Q: The target is citrate lyase holo-[acyl-carrier protein] synthase from Peptoniphilus indolicus.

Target sequence: MEENLKDNIFNDGSRPSIVEVMDRREERVYQIRQLLNSENCVVCLKLNIPGEVKNNDWILKVFDKAVEKIDKKLLENGIDIEKKSVQNLKTGPEYIFSVIEDSKIIKEYMVEIEEETPIGRLYDIDVETADGSVSRQDINKEERKCFICDKPSKICSSSRAHSVEEMLAYISGLILNEIE

Starting minibinder: NKKDSSYSEKQKELRKKFEELEKQLQRIVDHPDDDDDDDDYEYAFESIDKIEKEFKKYLSPEQREELKFYRYYLIRYMERYGFKGFDEFMKKR

The two are predicted to dock like this:
Amino acid sequence: MEENLKDNIFNDGSRPSIVEVMDRREERVYQIRQLLNSENCVVCLKLNIPGEVKNNDWILKVFDKAVEKIDKKLLENGIDIEKKSVQNLKTGPEYIFSVIEDSKIIKEYMVEIEEETPIGRLYDIDVETADGSVSRQDINKEERKCFICDKPSKICSSSRAHSVEEMLAYISGLILNEIE
Amino acid sequence: NKKDSSYSEKQKELRKKFEELEKQLQRIVDHPDDDDDDDDYEYAFESIDKIEKEFKKYLSPEQREELKFYRYYLIRYMERYGFKGFDEFMKKR
């Protein structure tokens, strides 16, 4: 069972076409714009999964835990979610919500969630405002790290240091350790 | 008419070119916010241009529409993820 789960983490699941992935991105931009106003920011959680398989039971379990971590962090800090959407899409599960709060404070909380556990490297939590995205640099945080070598993602991506197959094997290990 | 060997070889070559393009596009959709993606976007546009130029006679209507969609979505990705040379790049195209 467990050996087969390792072998099958990215053999099973949805395989949207590239057009479908690109089209969902456009839909997401529109969805976020509909939520934004001058007083709020919008948070978007996605998972950072390379390759063709974008959703399966394993991916959804990781996503559900991430949603739980976000909701807990906001509740603990007295932050109310204004509007929210949880979508289990062929292109991957997504959690999109708005809050009336300083966007840099929200970004700090989201970066904490991304960094507090190894699985958090799979979390891609964007904070959007009417004036654009809030970056890690905006809150004096380091750039995102590569999944495998802990170098800045930019350096690993530019050099193509890791194959998709290599990245998926590493991610499979992270997910299985989380579930176990 | 069953296709002659020359036509069949061109279709195989075209399929390989689409496979190469799709791998490039997959990298872009997987890592759209990497700072060094400017080269990936330019490379993808060049690949599309070469396919349209070199395989004009062999492209199906569906393949032509697919290439049109790829160009559209690449532009939208470049705008979204802050390709700083976007305006200058579009002037050249």

All structures and binding effects discussed here are predicted, not measured.

What does D34G, in the loop after the binder's first helix, do?

A: Computed binding goes up. D34 hydrogen-bonded to target S157, whereas glycine makes no lasting contact. Its neighbours shift: binder D33 gains salt bridges to target R25 and R28, and P32 settles against target N48, while D35 loses its salt bridge and D36 its contacts with target S158. Glycine's flexibility may let the loop find a better seat. The edit is kept.

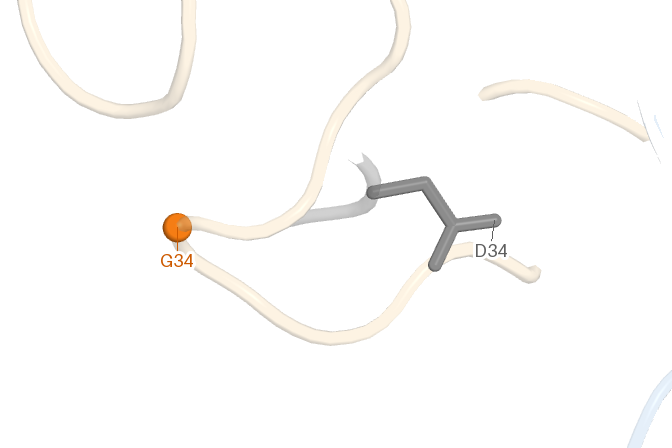
D34G, with the old binder laid onto the new pose, the old side chain gray and the new residue orange; target residues, blue in close-ups, are too distant to be drawn. Here and below, any dashes link polar atoms that lie close in one sampled model; the text follows the consensus of the predictions, so the two can differ.

Q: What about V29L in the first helix, with D35E in the loop?

A: Computed binding rises, and both carry forward. Valine touched target V21 and M22; the longer leucine also reaches I18 and R25, plausibly filling this largely hydrophobic patch better. Binder position 35 trades packing against target K154 for a salt bridge with R144. Either edit could be responsible.

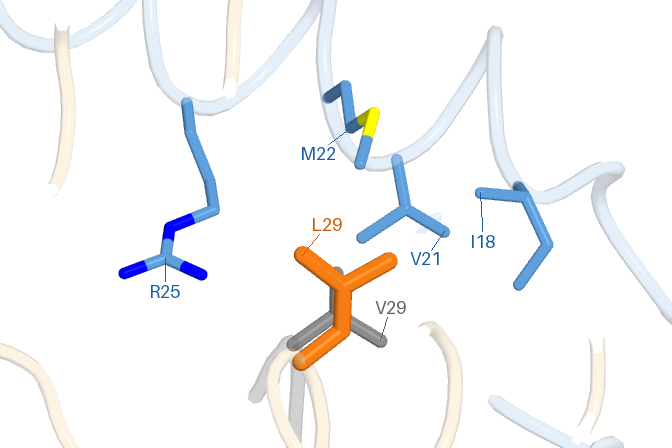
V29L with target I18, V21, M22 and R25.

Q: The next candidate has Q11E and R27F, both in the first helix. How does it fare?

A: Computed binding is about level, so the running best stays. Position 11 has no stable target contact either way. Phenylalanine at 27 rests against target S157 and R160, giving up arginine's hydrogen bond to the S157 backbone but removing a positive charge beside R160. Those effects may cancel.

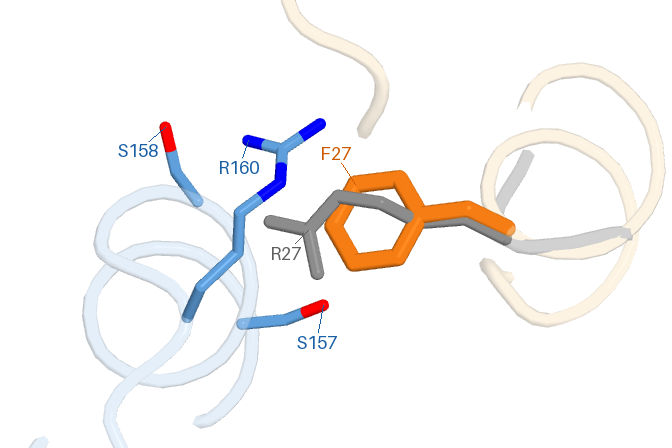
R27F with target S157, S158 and R160.

Q: And D33G in the loop, with D40E in the second helix?

A: Computed binding falls sharply, and no reliable bound arrangement emerges. Binder D33 formed salt bridges with target R25, R28 and K46, which glycine cannot do, while D40 only grazed target R160. Losing the acid at 33 is the likelier cause, though it is not tested alone. Neither edit stays.

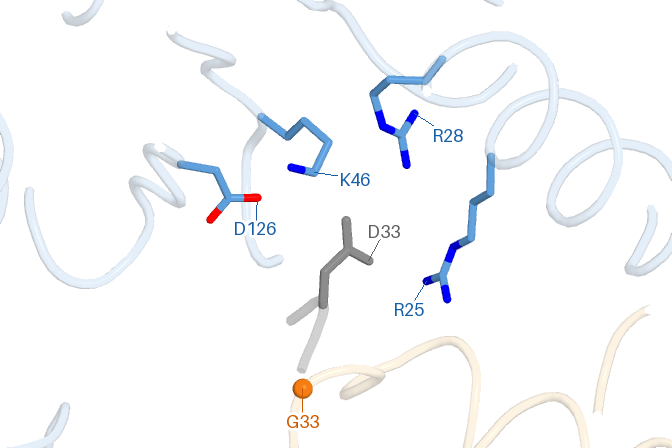
D33G with target R25, R28, K46 and D126.

Q: What happens with I28L and L29F in the first helix?

A: The pair sends computed binding far down, leaves the binder's placement uncertain, and is dropped. I28 hardly met target R25, but L29 sat among target I18, V21, M22 and R25. A rigid ring may be too bulky there, although I28L could contribute.

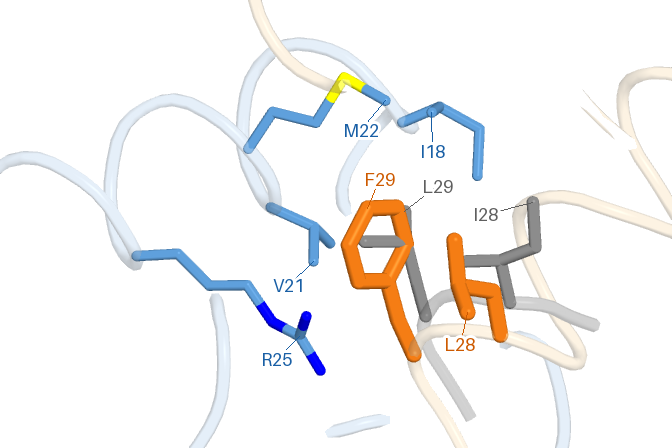
L29F and I28L with target I18, V21, M22 and R25.

Q: How does L25F, in the same helix, do alone?

A: Computed binding drops steeply, with no trustworthy pose, so leucine stays. Binder L25 lay against target I18. Phenylalanine is hydrophobic too, which suggests that this spot depends on shape as well as oiliness.

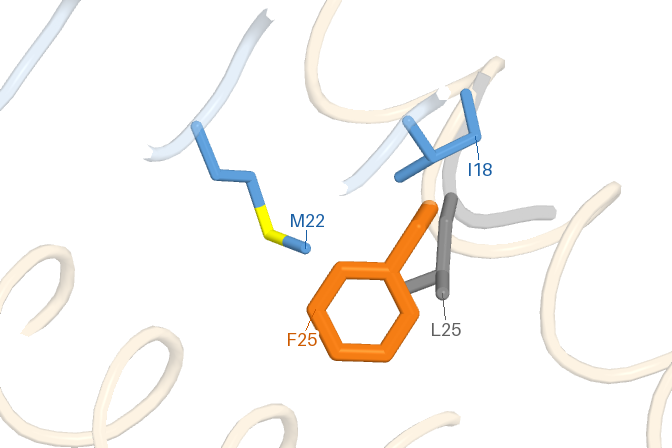
L25F with target I18 and M22.

Q: What of L25M, together with G34P in the loop and R76K in the third helix?

A: Computed binding goes down a long way, the complex is uncertain, and all are discarded. Methionine replaces the branched leucine against target I18, proline stiffens the loop where glycine made no regular contact, and lysine alters the side chain that packed and formed a salt bridge with target E26. Any of these could matter.

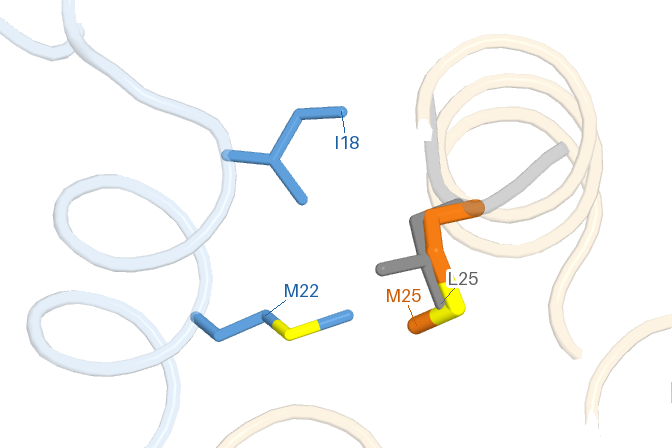
L25M with target I18 and M22.

Q: Next come D30S in the first helix and R80H in the third. What follows?

A: Computed binding goes down, and the running best stands. Binder D30 touched target P50, hydrogen-bonded to the G51 backbone and paired with K54; the short, neutral serine merely brushes N48. Histidine at 80 keeps contact with target V29 and hydrogen-bonds to R33, but loses arginine's salt bridge to E26. The lost charge pairs probably outweigh the new bond.

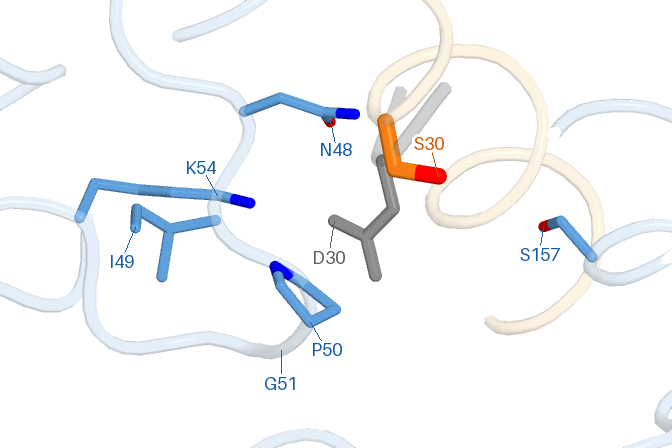
D30S with target N48, P50, G51 and K54.

Q: And R27K with R80A, in those same helices?

A: There is a large fall in computed binding, with no dependable placement, and both are set aside. Lysine keeps the positive charge near target R160 but lacks the arginine head group that could hydrogen-bond to the S157 backbone. Alanine cannot pair with target E26 and offers V29 little surface. Their separate costs are unknown.

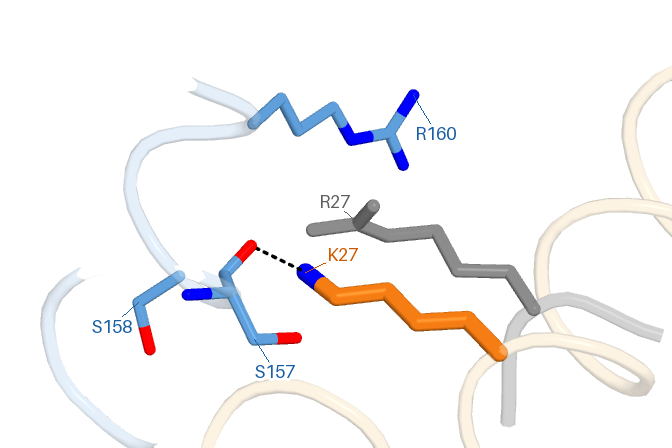
R27K with target S157, S158 and R160.

Q: What does Q26F do in the first helix?

A: It lowers computed binding and is not kept. Glutamine touched target I18 and hydrogen-bonded to the G51 backbone. Phenylalanine lies against I18, G51, E52 and K54 without that bond. Putting a nonpolar ring along this polar loop apparently does not repay the loss.

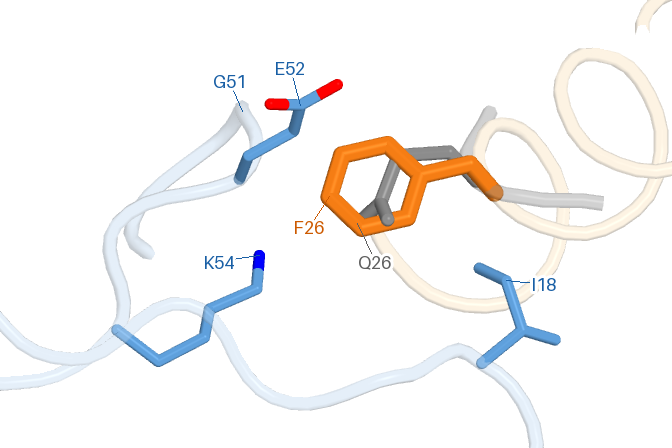
Q26F with target I18, G51, E52 and K54.

Q: What about Q26W, with G34K in the loop and E66L in the third helix?

A: Computed binding goes up, and this becomes the running best. Tryptophan also gives up the bond to target G51, but covers S17, I18, V21 and K54, reaching more of the hydrophobic helix face than phenylalanine did. K34 gains a salt bridge to target D126, and L66, unlike the glutamate, just reaches target V19. Binder D33 and E35 lose their bridges to target R25 and R144, respectively. The gain belongs to the combination.

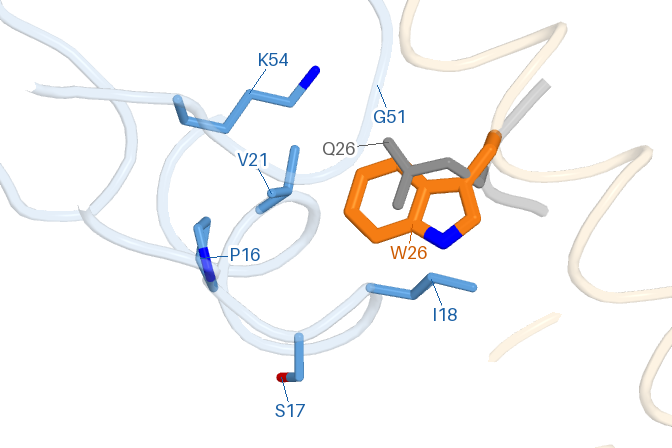
Q26W with target S17, I18, V21, G51 and K54.

Q: How about E22F in the first helix, with F69A and Y73F in the third?

A: Computed binding plunges, no convincing pose remains, and the set is dropped. Binder E22 lay against target I18, F69 against V19, and Y73 against M22. The edits add bulk at 22, remove a ring at 69 and remove a hydroxyl at 73, so the cause cannot be singled out.

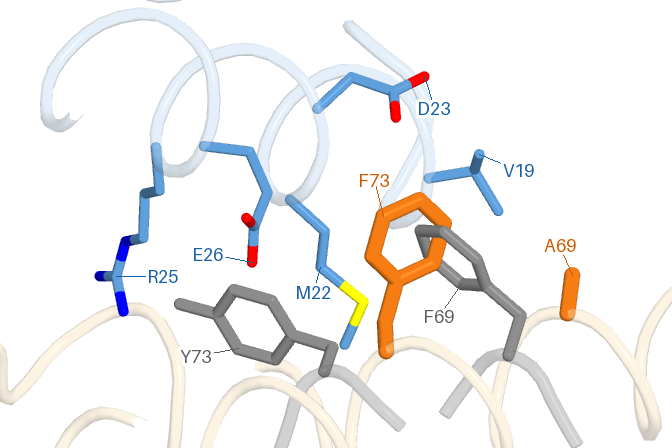
Y73F and F69A with target V19, M22, D23, R25 and E26.

Q: And Y73L by itself?

A: Computed binding goes far down, with the pose in doubt, so tyrosine stays. Its ring rested on target M22, which lies near the charged D23, R25 and E26. A broad ring with a polar tip may suit that mixed surface better than leucine does.

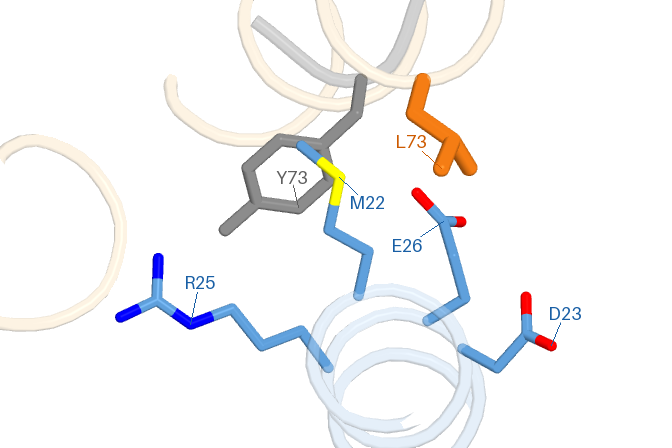
Y73L with target M22, D23, R25 and E26.

Q: What comes of W26V in the first helix, with P32E and E35Q in the loop?

A: A steep decline in computed binding rules this candidate out. Of the target residues tryptophan covered, valine reaches only I18. E32 loses proline's contact with target N48, and binder H31 loses a hydrogen bond to target S157. Q35 removes a negative charge near target E143 and touches K154, but the lost packing probably dominates.

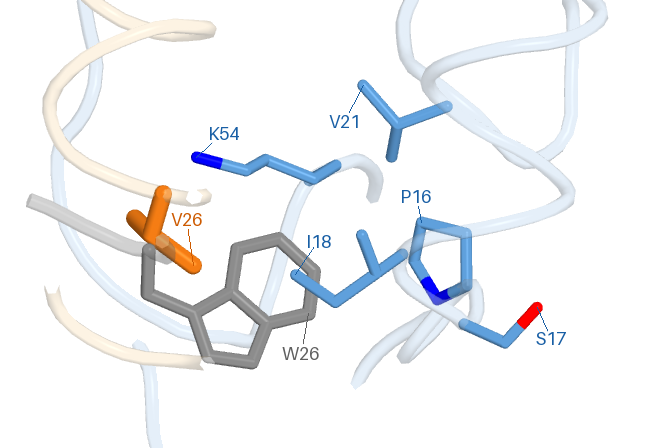
W26V with target S17, I18, V21 and K54.

Q: What does R27F do when paired with E52Q, in the second helix?

A: Computed binding rises, and both are kept. F27 lies against target R160 without arginine's repulsion, though hydrogen bonds from binder positions 27 and 31 to target S157 disappear. Binder L25 gains target M22 as L29 loses I18. Position 52 has no lasting target contact before or after. R27F made no clear difference alongside Q11E, so its partner or the intervening edits may matter; the contacts do not settle this.

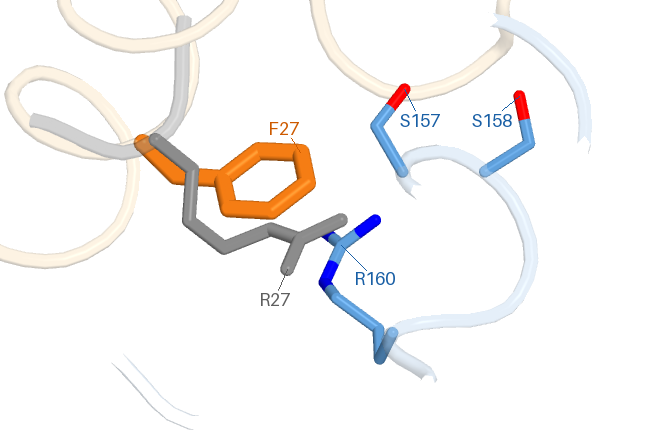
R27F with target S157, S158 and R160.

Q: What about L29Q in the first helix and R80Y in the third?

A: Computed binding drops heavily, and neither carries forward. Glutamine touches target V21 and hydrogen-bonds to R25, but loses leucine's contact with M22. Tyrosine lies against target V29 and R33, relieving a like-charge pairing with R33 but forfeiting the E26 salt bridge. Binder D40 also loses its bridge to target R160. Poorer hydrophobic packing and lost charge pairs could both contribute.

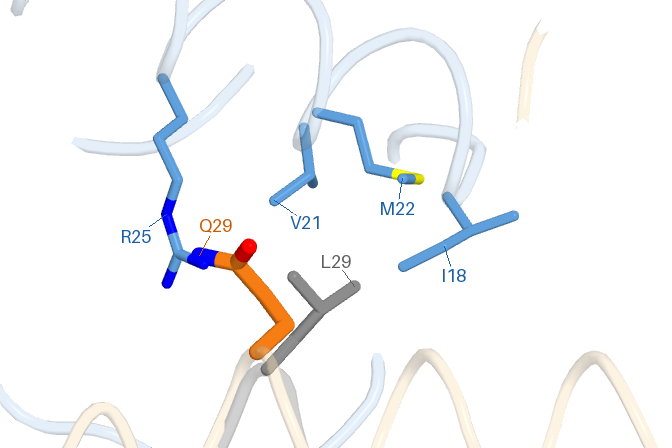
L29Q with target I18, V21, M22 and R25.

Q: And W26F and L29V in the first helix, with F69Q in the third?

A: Computed binding goes down sharply, leaving the running best unchanged. F26 keeps target I18 but leaves S17 and V21 for the charged E52 and K54. V29 touches target I18, V21 and M22 but stops packing against R25. Q69 only skims target V19, where phenylalanine covered V19 and M22. Each side chain is smaller, so looser packing is a plausible shared cause.

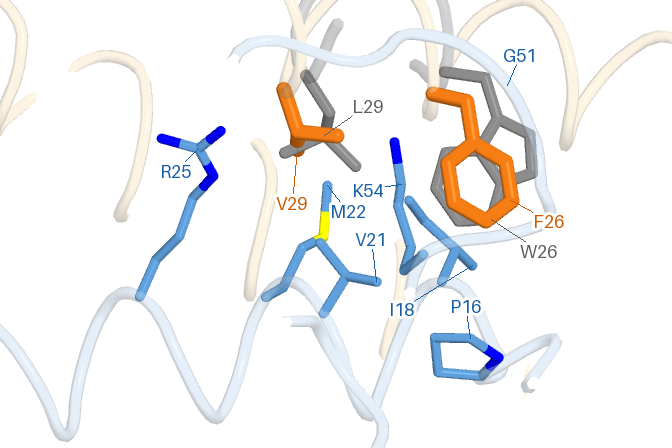
W26F and L29V with target I18, V21, M22, R25 and K54.

Q: What does F69H do in the third helix?

A: Computed binding goes up, and the edit is kept. Histidine gives up phenylalanine's contact with target M22, but stays against V19 and adds a hydrogen bond to D23. Binder Y73 also gains one to target R25. A polar ring seems to suit this border between hydrophobic and acidic residues, offering packing that alanine and glutamine may lack.

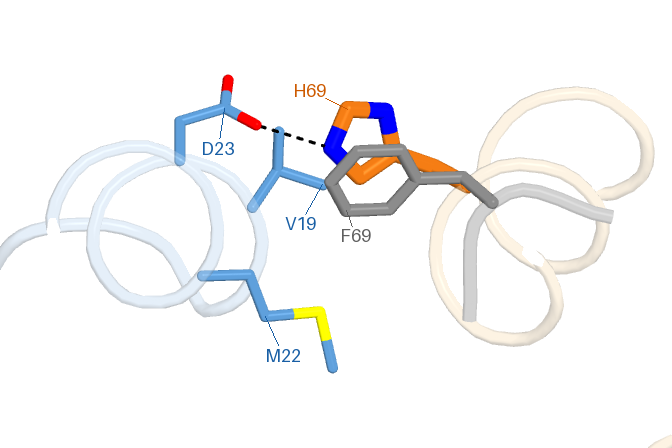
F69H with target V19, M22 and D23.

Q: Which design is best overall?

A: That F69H candidate, whose computed binding is far above the starting design's, with a confidently predicted interface. It carries Q26W, R27F, V29L, D34K (by way of glycine), D35E, E52Q, E66L and F69H.

Final sequence: NKKDSSYSEKQKELRKKFEELEKQLWFILDHPDKEDDDDDYEYAFESIDKIQKEFKKYLSPEQRELLKHYRYYLIRYMERYGFKGFDEFMKKR

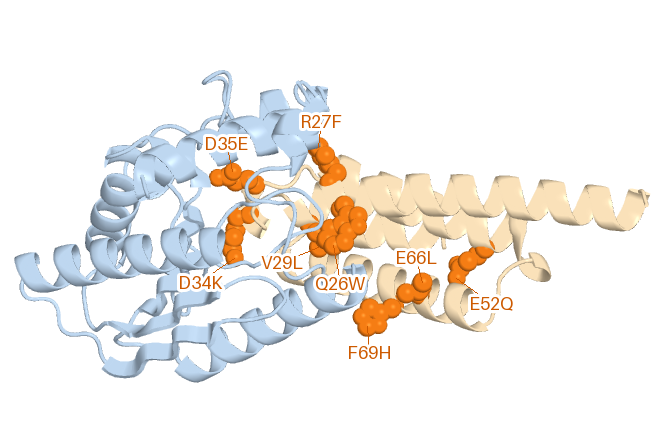
The whole final complex, with the target pale blue, the binder pale orange and side chains that differ from the start as orange spheres.

Q: What does this target want from a binder?

A: The predictions favor closely fitted hydrophobic cover for target I18, V21 and M22, supplied by binder L25, W26 and L29, with help from E22 and Y70. Along the same target helix they favor rings with polar groups: binder H69 against target V19 and D23, and Y73 against M22, R25 and E26.

Around that core they favor complementary charges. Binder D30, D33, E35 and D40 pair with target K54, R25, R144 and R160, respectively. Binder K34 pairs with target E128 in the final model, and R76 and R80 with E26. Binder F27 offers a neutral face to target R160, and P32 rests against N48.

The predictions argue against phenylalanine at 25 or 26 and leucine at 73, each tested alone. Less certainly, since other edits came with them, they disfavor valine at 26, aromatic or polar residues at 29, alanine or glutamine at 69, and removing the charges at 30, 33 or 80.